The target was a deazaflavin-dependent oxidoreductase of the nitroreductase family, from the Terrabacteria group.

Target sequence: MPGDASDLGALAGVAIVRLTTIGRRTRRPRTVELWFAYHEGHIYLLGHPESNWVKNVSANPRVTLEMDDVTFEGAARLADSKRTQVYTLFQRKYGADQVSYWYGGEGAQRLAIEIVLQLAAH

Starting nanobody, numbered sequentially along the chain: QVQLVESGGGLVQTGDSLRLSCAASGRTVSRASMGWFRQAPGKERELVAAISGSGDDTYYADFAKGRFTISRDNAKNMLYLRMSSLKPEDTAVYYCAANRYSLPLFKAEFYKYWGQGTQVTVSS

All structures and binding effects reported here were computed rather than measured.

## Design 1: three CDR3 positions

With p.Arg100Asn, p.Pro104Tyr and p.Phe106Ser applied, predicted binding was reduced, and no reliable pose emerged. The binder's Arg100 had formed salt bridges with target Asp68 and Asp69, while Pro104 lay against target Trp102, and Phe106 against Trp35, Gln98 and Trp102. Lost charge, loop rigidity or aromatic surface could each have contributed.

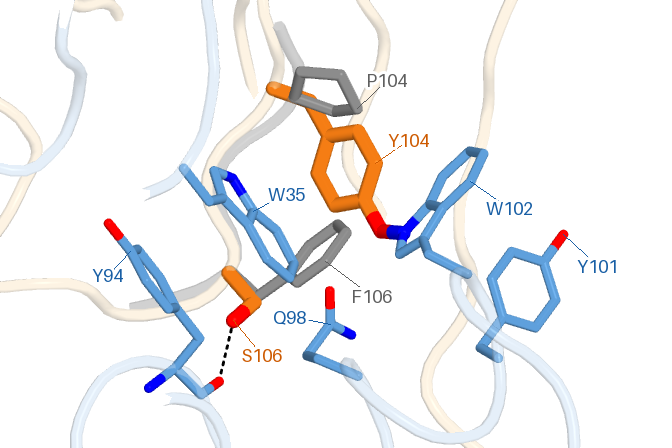
Changes p.Pro104Tyr and p.Phe106Ser near target Trp35, Gln98 and Trp102, with old side chains gray, new ones orange and target residues blue. The close-ups each come from a single predicted structure, whose polar contacts are dashed; the text counts only contacts that most of the models share.

## Design 2: positions 102, 105 and 107

The combination of p.Ser102Asp, p.Leu105Lys and p.Lys107Gly was classified as strongly affinity-reducing in the prediction, and its placement was uncertain. In CDR3, Ser102 had hydrogen-bonded to target Glu33, which an aspartate might repel. The other changes put a charge where Leu105 had met the nonpolar target Ala15 and Ile16, and removed Lys107's hydrogen bond to the target Lys93 backbone.

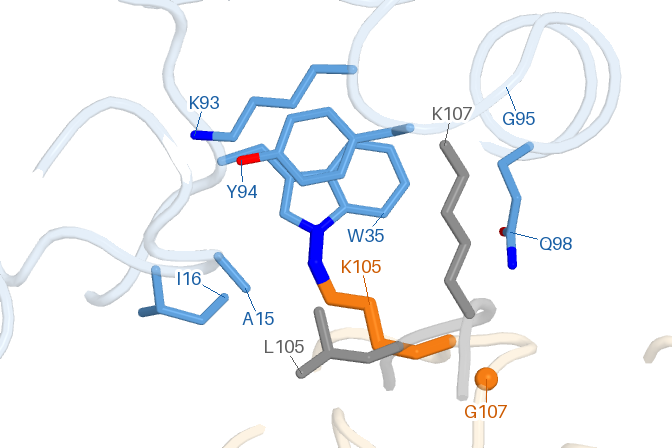
Changes p.Leu105Lys and p.Lys107Gly near target Ala15, Ile16 and Lys93.

## Design 3: tyrosine at 107

On its own, p.Lys107Tyr greatly weakened the predicted interaction and left no dependable pose. Lysine carries its charged amine on a flexible chain, and a rigid phenol probably could not reproduce its bond to the backbone of target Lys93, a helical residue.

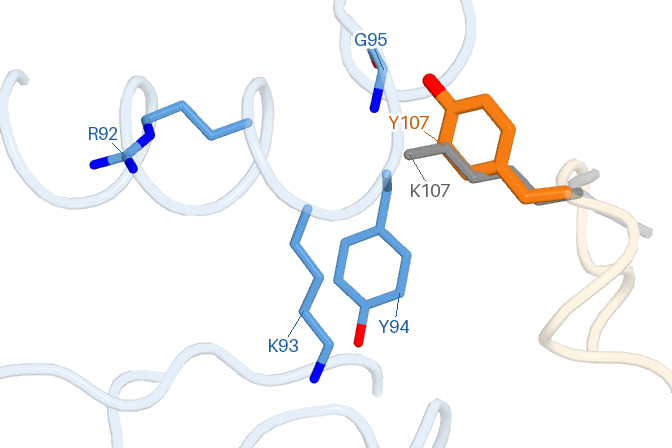
Change p.Lys107Tyr beside target Arg92, Lys93 and Tyr94.

## Design 4: hydrophobic CDR3 residues

Following p.Leu103Ile, p.Leu105Gly and p.Phe110Trp, the complex showed severely impaired predicted binding and an uncertain geometry. Leu103 had rested on target Ile16 and the strand residues Glu33 and Leu34, and Phe110 on target Ala15 and Tyr94. Altered branching, a missing side chain at 105 and a larger ring may all have disturbed this packing.

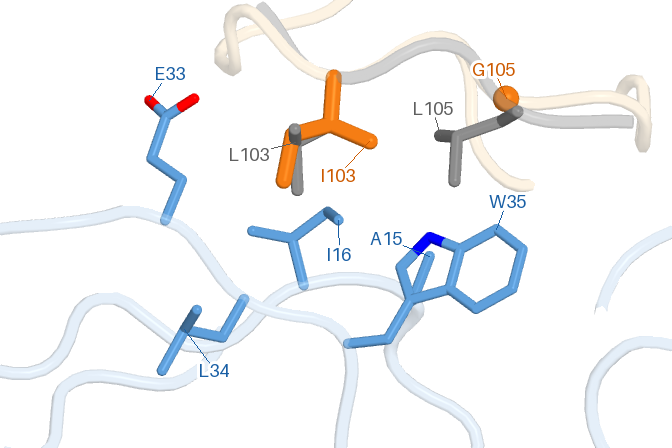
Changes p.Leu103Ile and p.Leu105Gly near target Ala15, Ile16, Glu33 and Leu34.

## Design 5: positions 58, 102 and 107

The variant carrying p.Thr58Ser, p.Ser102Val and p.Lys107Arg was predicted to perform worse than the running best. In CDR2, Ser58 only grazed target Tyr101, to which Thr58 had made a backbone hydrogen bond. Val102 kept the backbone bond to target Glu33 but lacked a hydroxyl for the second bond. Arg107 leaned on target Tyr94 instead of bonding to Lys93. The lost polar contacts apparently outweighed new packing between binder Phe110 and target Lys93.

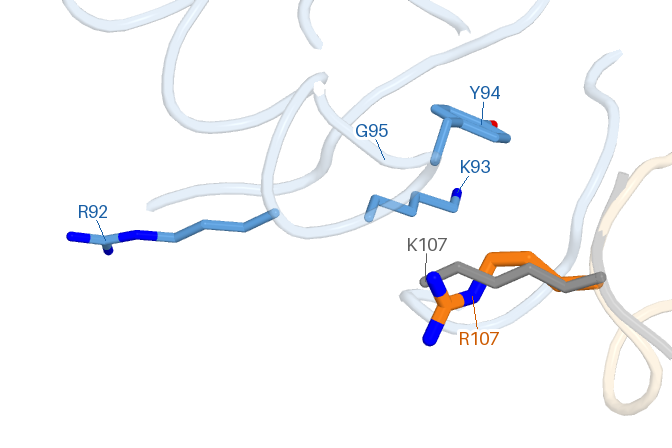
Change p.Lys107Arg beside target Lys93 and Tyr94.

## Design 6: valine at 107

The p.Lys107Val variant's engagement with the target was expected to fade sharply, and no convincing pose was found. Short and nonpolar, the valine side chain could not replace lysine's hydrogen bond to the target Lys93 backbone.

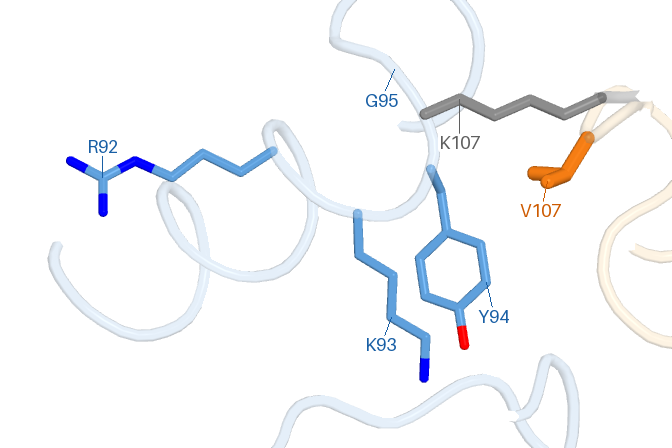
Change p.Lys107Val, superimposed on the earlier design's pose, beside target Lys93 and Tyr94.

## Design 7: tryptophan at 107

With p.Lys107Trp applied, modelled binding was greatly reduced, again without a trustworthy pose. Tryptophan can donate a hydrogen bond, but its bulky, neutral ring was presumably ill suited to the backbone site that lysine had reached.

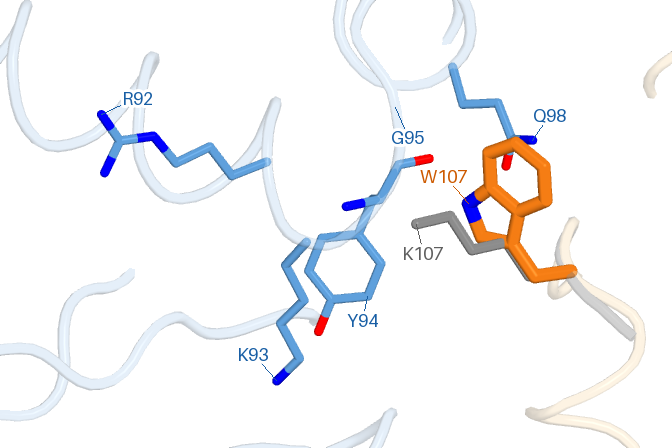
Change p.Lys107Trp near target Lys93, Tyr94 and Gln98.

## Design 8: positions 59, 107 and 110

Together, p.Tyr59Lys, p.Lys107Gly and p.Phe110Leu were predicted to be strongly affinity-reducing, and the binder could not be placed reliably. Besides Lys107's amine, the variant gave up two rings that had met target tyrosines: CDR2 Tyr59 against Tyr101, and Phe110 against Tyr94. Their separate costs could not be distinguished.

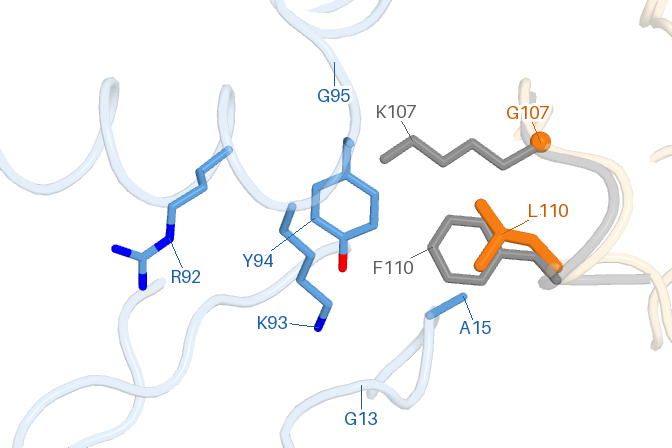
Changes p.Phe110Leu and p.Lys107Gly near target Ala15, Lys93 and Tyr94.

## Design 9: histidine at 101

The single change p.Tyr101His strengthened the predicted interaction, and this design became the running best. The smaller CDR3 ring kept its contact with target Ile16 but left Glu33. Binder Leu105 exchanged target Ile16 for Tyr94, while Phe106 left Trp35, gaining contact with Asp97 and a backbone hydrogen bond to Gln98. Binder Arg100 lost its salt bridge to target Asp69. The smaller ring may have let the loop settle more favorably against the helical residues.

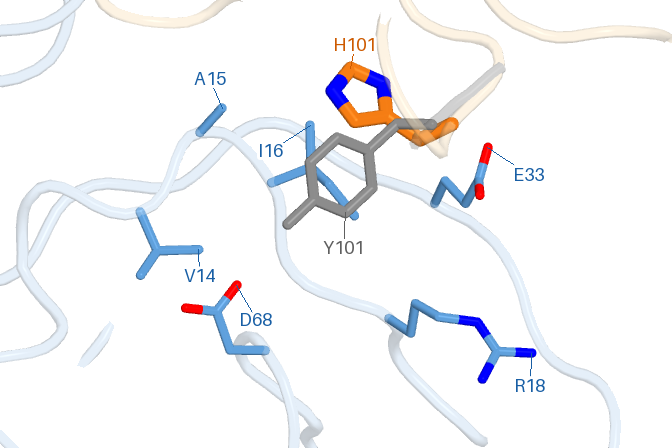
Change p.Tyr101His near target Ile16, Arg18 and Glu33.

## Design 10: glutamate at 110

Following p.Phe110Glu, modelled binding was badly impaired and the pose became uncertain. In the running best, Phe110 had covered target Ala15, Lys93 and Tyr94. Despite the nearby lysine, a carboxylate was a poor substitute, suggesting that this patch needed nonpolar surface more than a complementary charge.

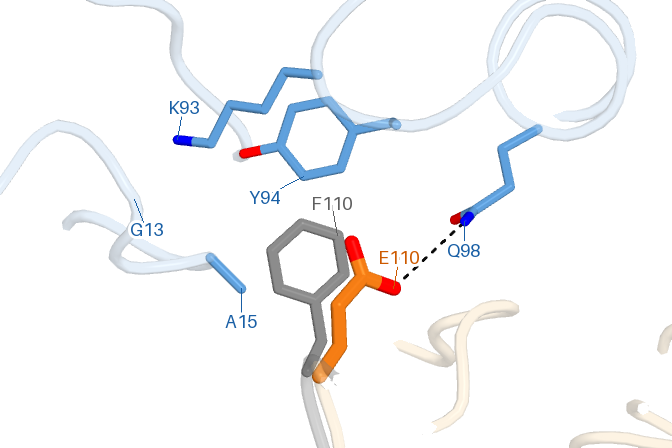
Change p.Phe110Glu near target Ala15, Lys93 and Tyr94.

## Design 11: methionine at 105

The p.Leu105Met variant was predicted to outperform the running best and replaced it. Methionine retained leucine's contacts with target Ala15 and Tyr94 and added Trp35. Its flexible, unbranched side chain plausibly fitted more closely among these residues while remaining hydrophobic.

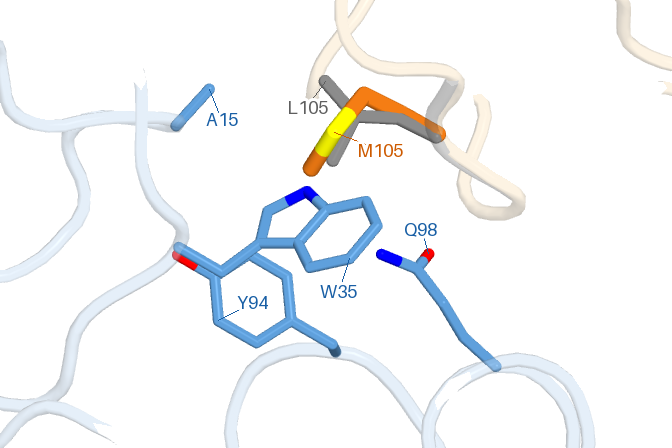
Change p.Leu105Met among target Ala15, Trp35 and Tyr94.

## Design 12: positions 58, 59 and 100

With p.Thr58Trp, p.Tyr59Ile and p.Arg100Lys, predicted engagement faded sharply, leaving no credible pose. Arg100 had by then been only marginally in contact with target Asp68 and Asp69. The CDR2 changes therefore seemed likelier causes, since they added bulk where Thr58's backbone bonded to target Tyr101 and removed the ring that lay against it.

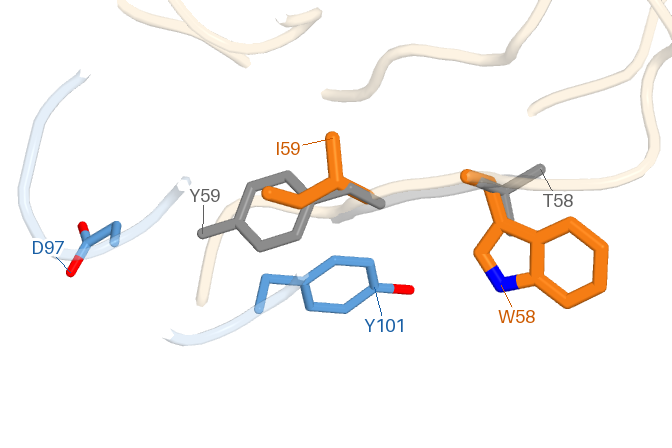
Changes p.Tyr59Ile and p.Thr58Trp, superimposed on the earlier design's pose, near target Asp97 and Tyr101.

## Design 13: positions 58, 106 and 110

With p.Thr58Met, p.Phe106Tyr and p.Phe110Ile applied, predicted binding was much reduced and the arrangement unresolved. Phe106 had nestled among target Asp97, Gln98, Tyr101 and Trp102, where an added hydroxyl might not have fitted. Losing the ring at 110 or disturbing Thr58's backbone bond could equally have mattered.

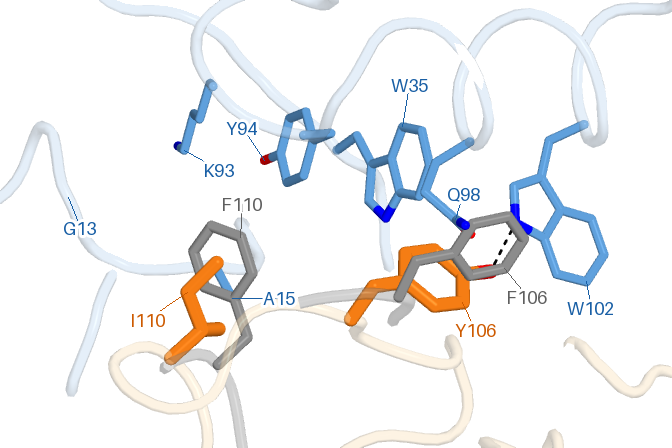
Changes p.Phe106Tyr and p.Phe110Ile near target Ala15, Tyr94, Gln98 and Trp102.

## Design 14: tyrosine at 107 in a new background

Introduced into the running best, p.Lys107Tyr was predicted to be strongly affinity-reducing. Lysine had bonded to the backbones of target Arg92 and Lys93 and rested on Tyr94, whereas tyrosine bonded to Asp97 instead. Binder Met105 also lost target Ala15, and Phe110 lost Lys93, suggesting that the lysine had helped to hold neighboring residues in place.

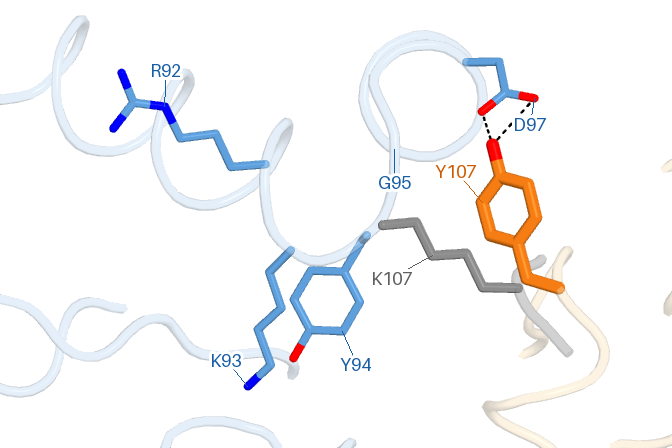
Change p.Lys107Tyr near target Arg92, Lys93 and Asp97.

## Design 15: isoleucine at 103

By itself, p.Leu103Ile greatly weakened the modelled interaction. Isoleucine touched the same target residues as leucine (Ile16, Glu33, Leu34 and Trp35), and binder Pro104 even gained a backbone hydrogen bond to target Gln98. The contacts did not explain the loss.

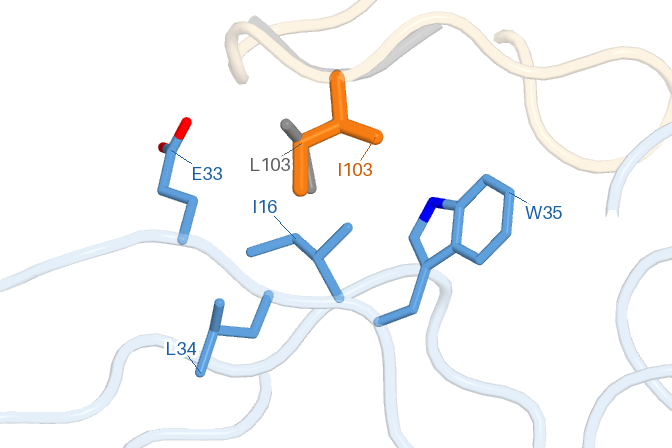
Change p.Leu103Ile against target Ile16, Glu33, Leu34 and Trp35.

## Design 16: positions 57, 103 and 105

Following p.Asp57His, p.Leu103Ile and p.Met105Val, predicted binding improved, and all three changes were carried forward. In CDR2, His57 lay against target Trp102, as aspartate had. Ile103 exchanged target Trp35 for Trp102 and added a backbone hydrogen bond to Glu33, while the shorter Val105 touched only Trp35.

Elsewhere, binder Tyr59 gained a hydrogen bond to target Gln98, and the Pro104 backbone gained one to Trp35. Phe106 returned to target Trp35, giving up Asp97, Trp102 and its bond to Gln98. Because isoleucine alone had been unfavorable, the gain appeared to depend on one or both accompanying changes, perhaps through closer backbone pairing with the target strand.

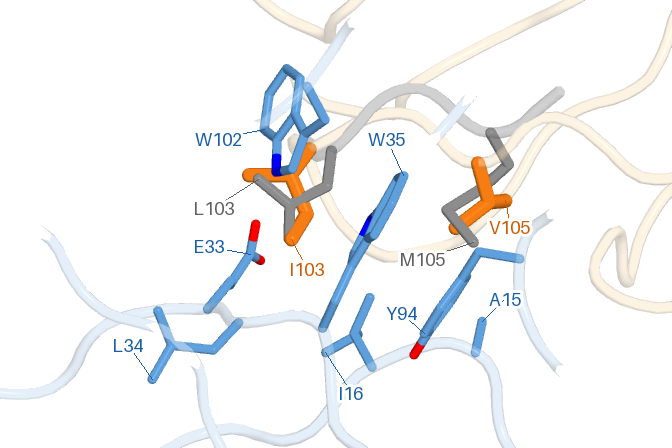
Changes p.Leu103Ile and p.Met105Val near target Glu33, Trp35 and Trp102.

## Design 17: positions 105, 106 and 110

The variant with p.Val105Leu, p.Phe106Val and p.Phe110Asp was predicted to perform far worse than the running best. Leu105 touched target Ile16 rather than Trp35, Val106 kept only Gln98, and Asp110 only Ala15. Binder Ile103 lost target Trp102, and the backbone bonds from Ile103 to Glu33 and Pro104 to Trp35 disappeared. Removing both rings probably loosened the loop, although no change was isolated.

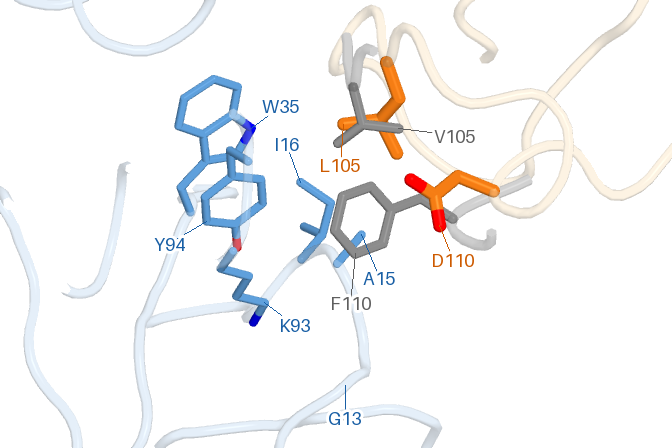
Changes p.Val105Leu and p.Phe110Asp near target Ala15, Ile16, Trp35 and Tyr94.

## What the predictions favored

Design 16 was the best overall, with a confidently modelled interface and far better predicted binding than the start. It carried p.Asp57His, p.Tyr101His, p.Leu103Ile and p.Leu105Val.

Final sequence: QVQLVESGGGLVQTGDSLRLSCAASGRTVSRASMGWFRQAPGKERELVAAISGSGDHTYYADFAKGRFTISRDNAKNMLYLRMSSLKPEDTAVYYCAANRHSIPVFKAEFYKYWGQGTQVTVSS

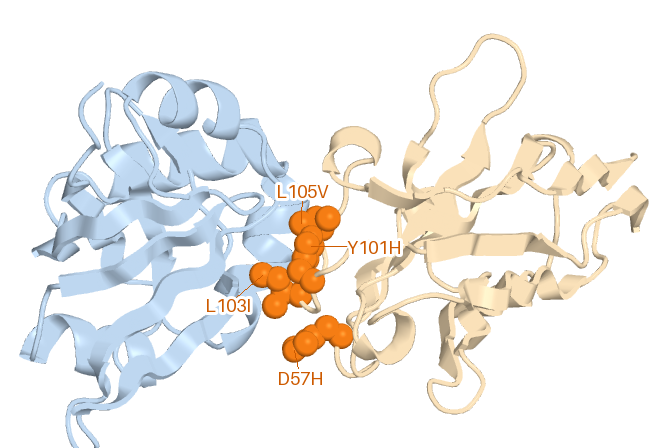
The final complex, with the target pale blue, the binder pale orange and side chains differing from the start shown as orange spheres.

The predictions favored a CDR3 that hydrogen-bonded to target Glu33 and Trp35 through binder Ser102, Ile103 and Pro104, with histidine rather than tyrosine at 101 against target Ile16. Hydrophobic residues suited 103 and 105, but their shapes depended on context: isoleucine at 103 was favored only alongside His57 and Val105.

The clearest preference was for lysine at 107, bonding to the backbones of target Arg92 and Lys93. Phenylalanine was favored at 110, over target Ala15, Lys93 and Tyr94, and at 106, against Trp35, Gln98 and Tyr101, although 106 was never changed alone. In CDR2, His57 covered target Trp102, while Thr58 and Tyr59 held target Tyr101; these too were varied only in combinations. Binder Lys112 supplied an untested salt bridge to target Asp68.

The predictions argued against aromatic or short nonpolar residues at 107, acidic residues at 110, and the assumption that a conservative change at 103 would be harmless.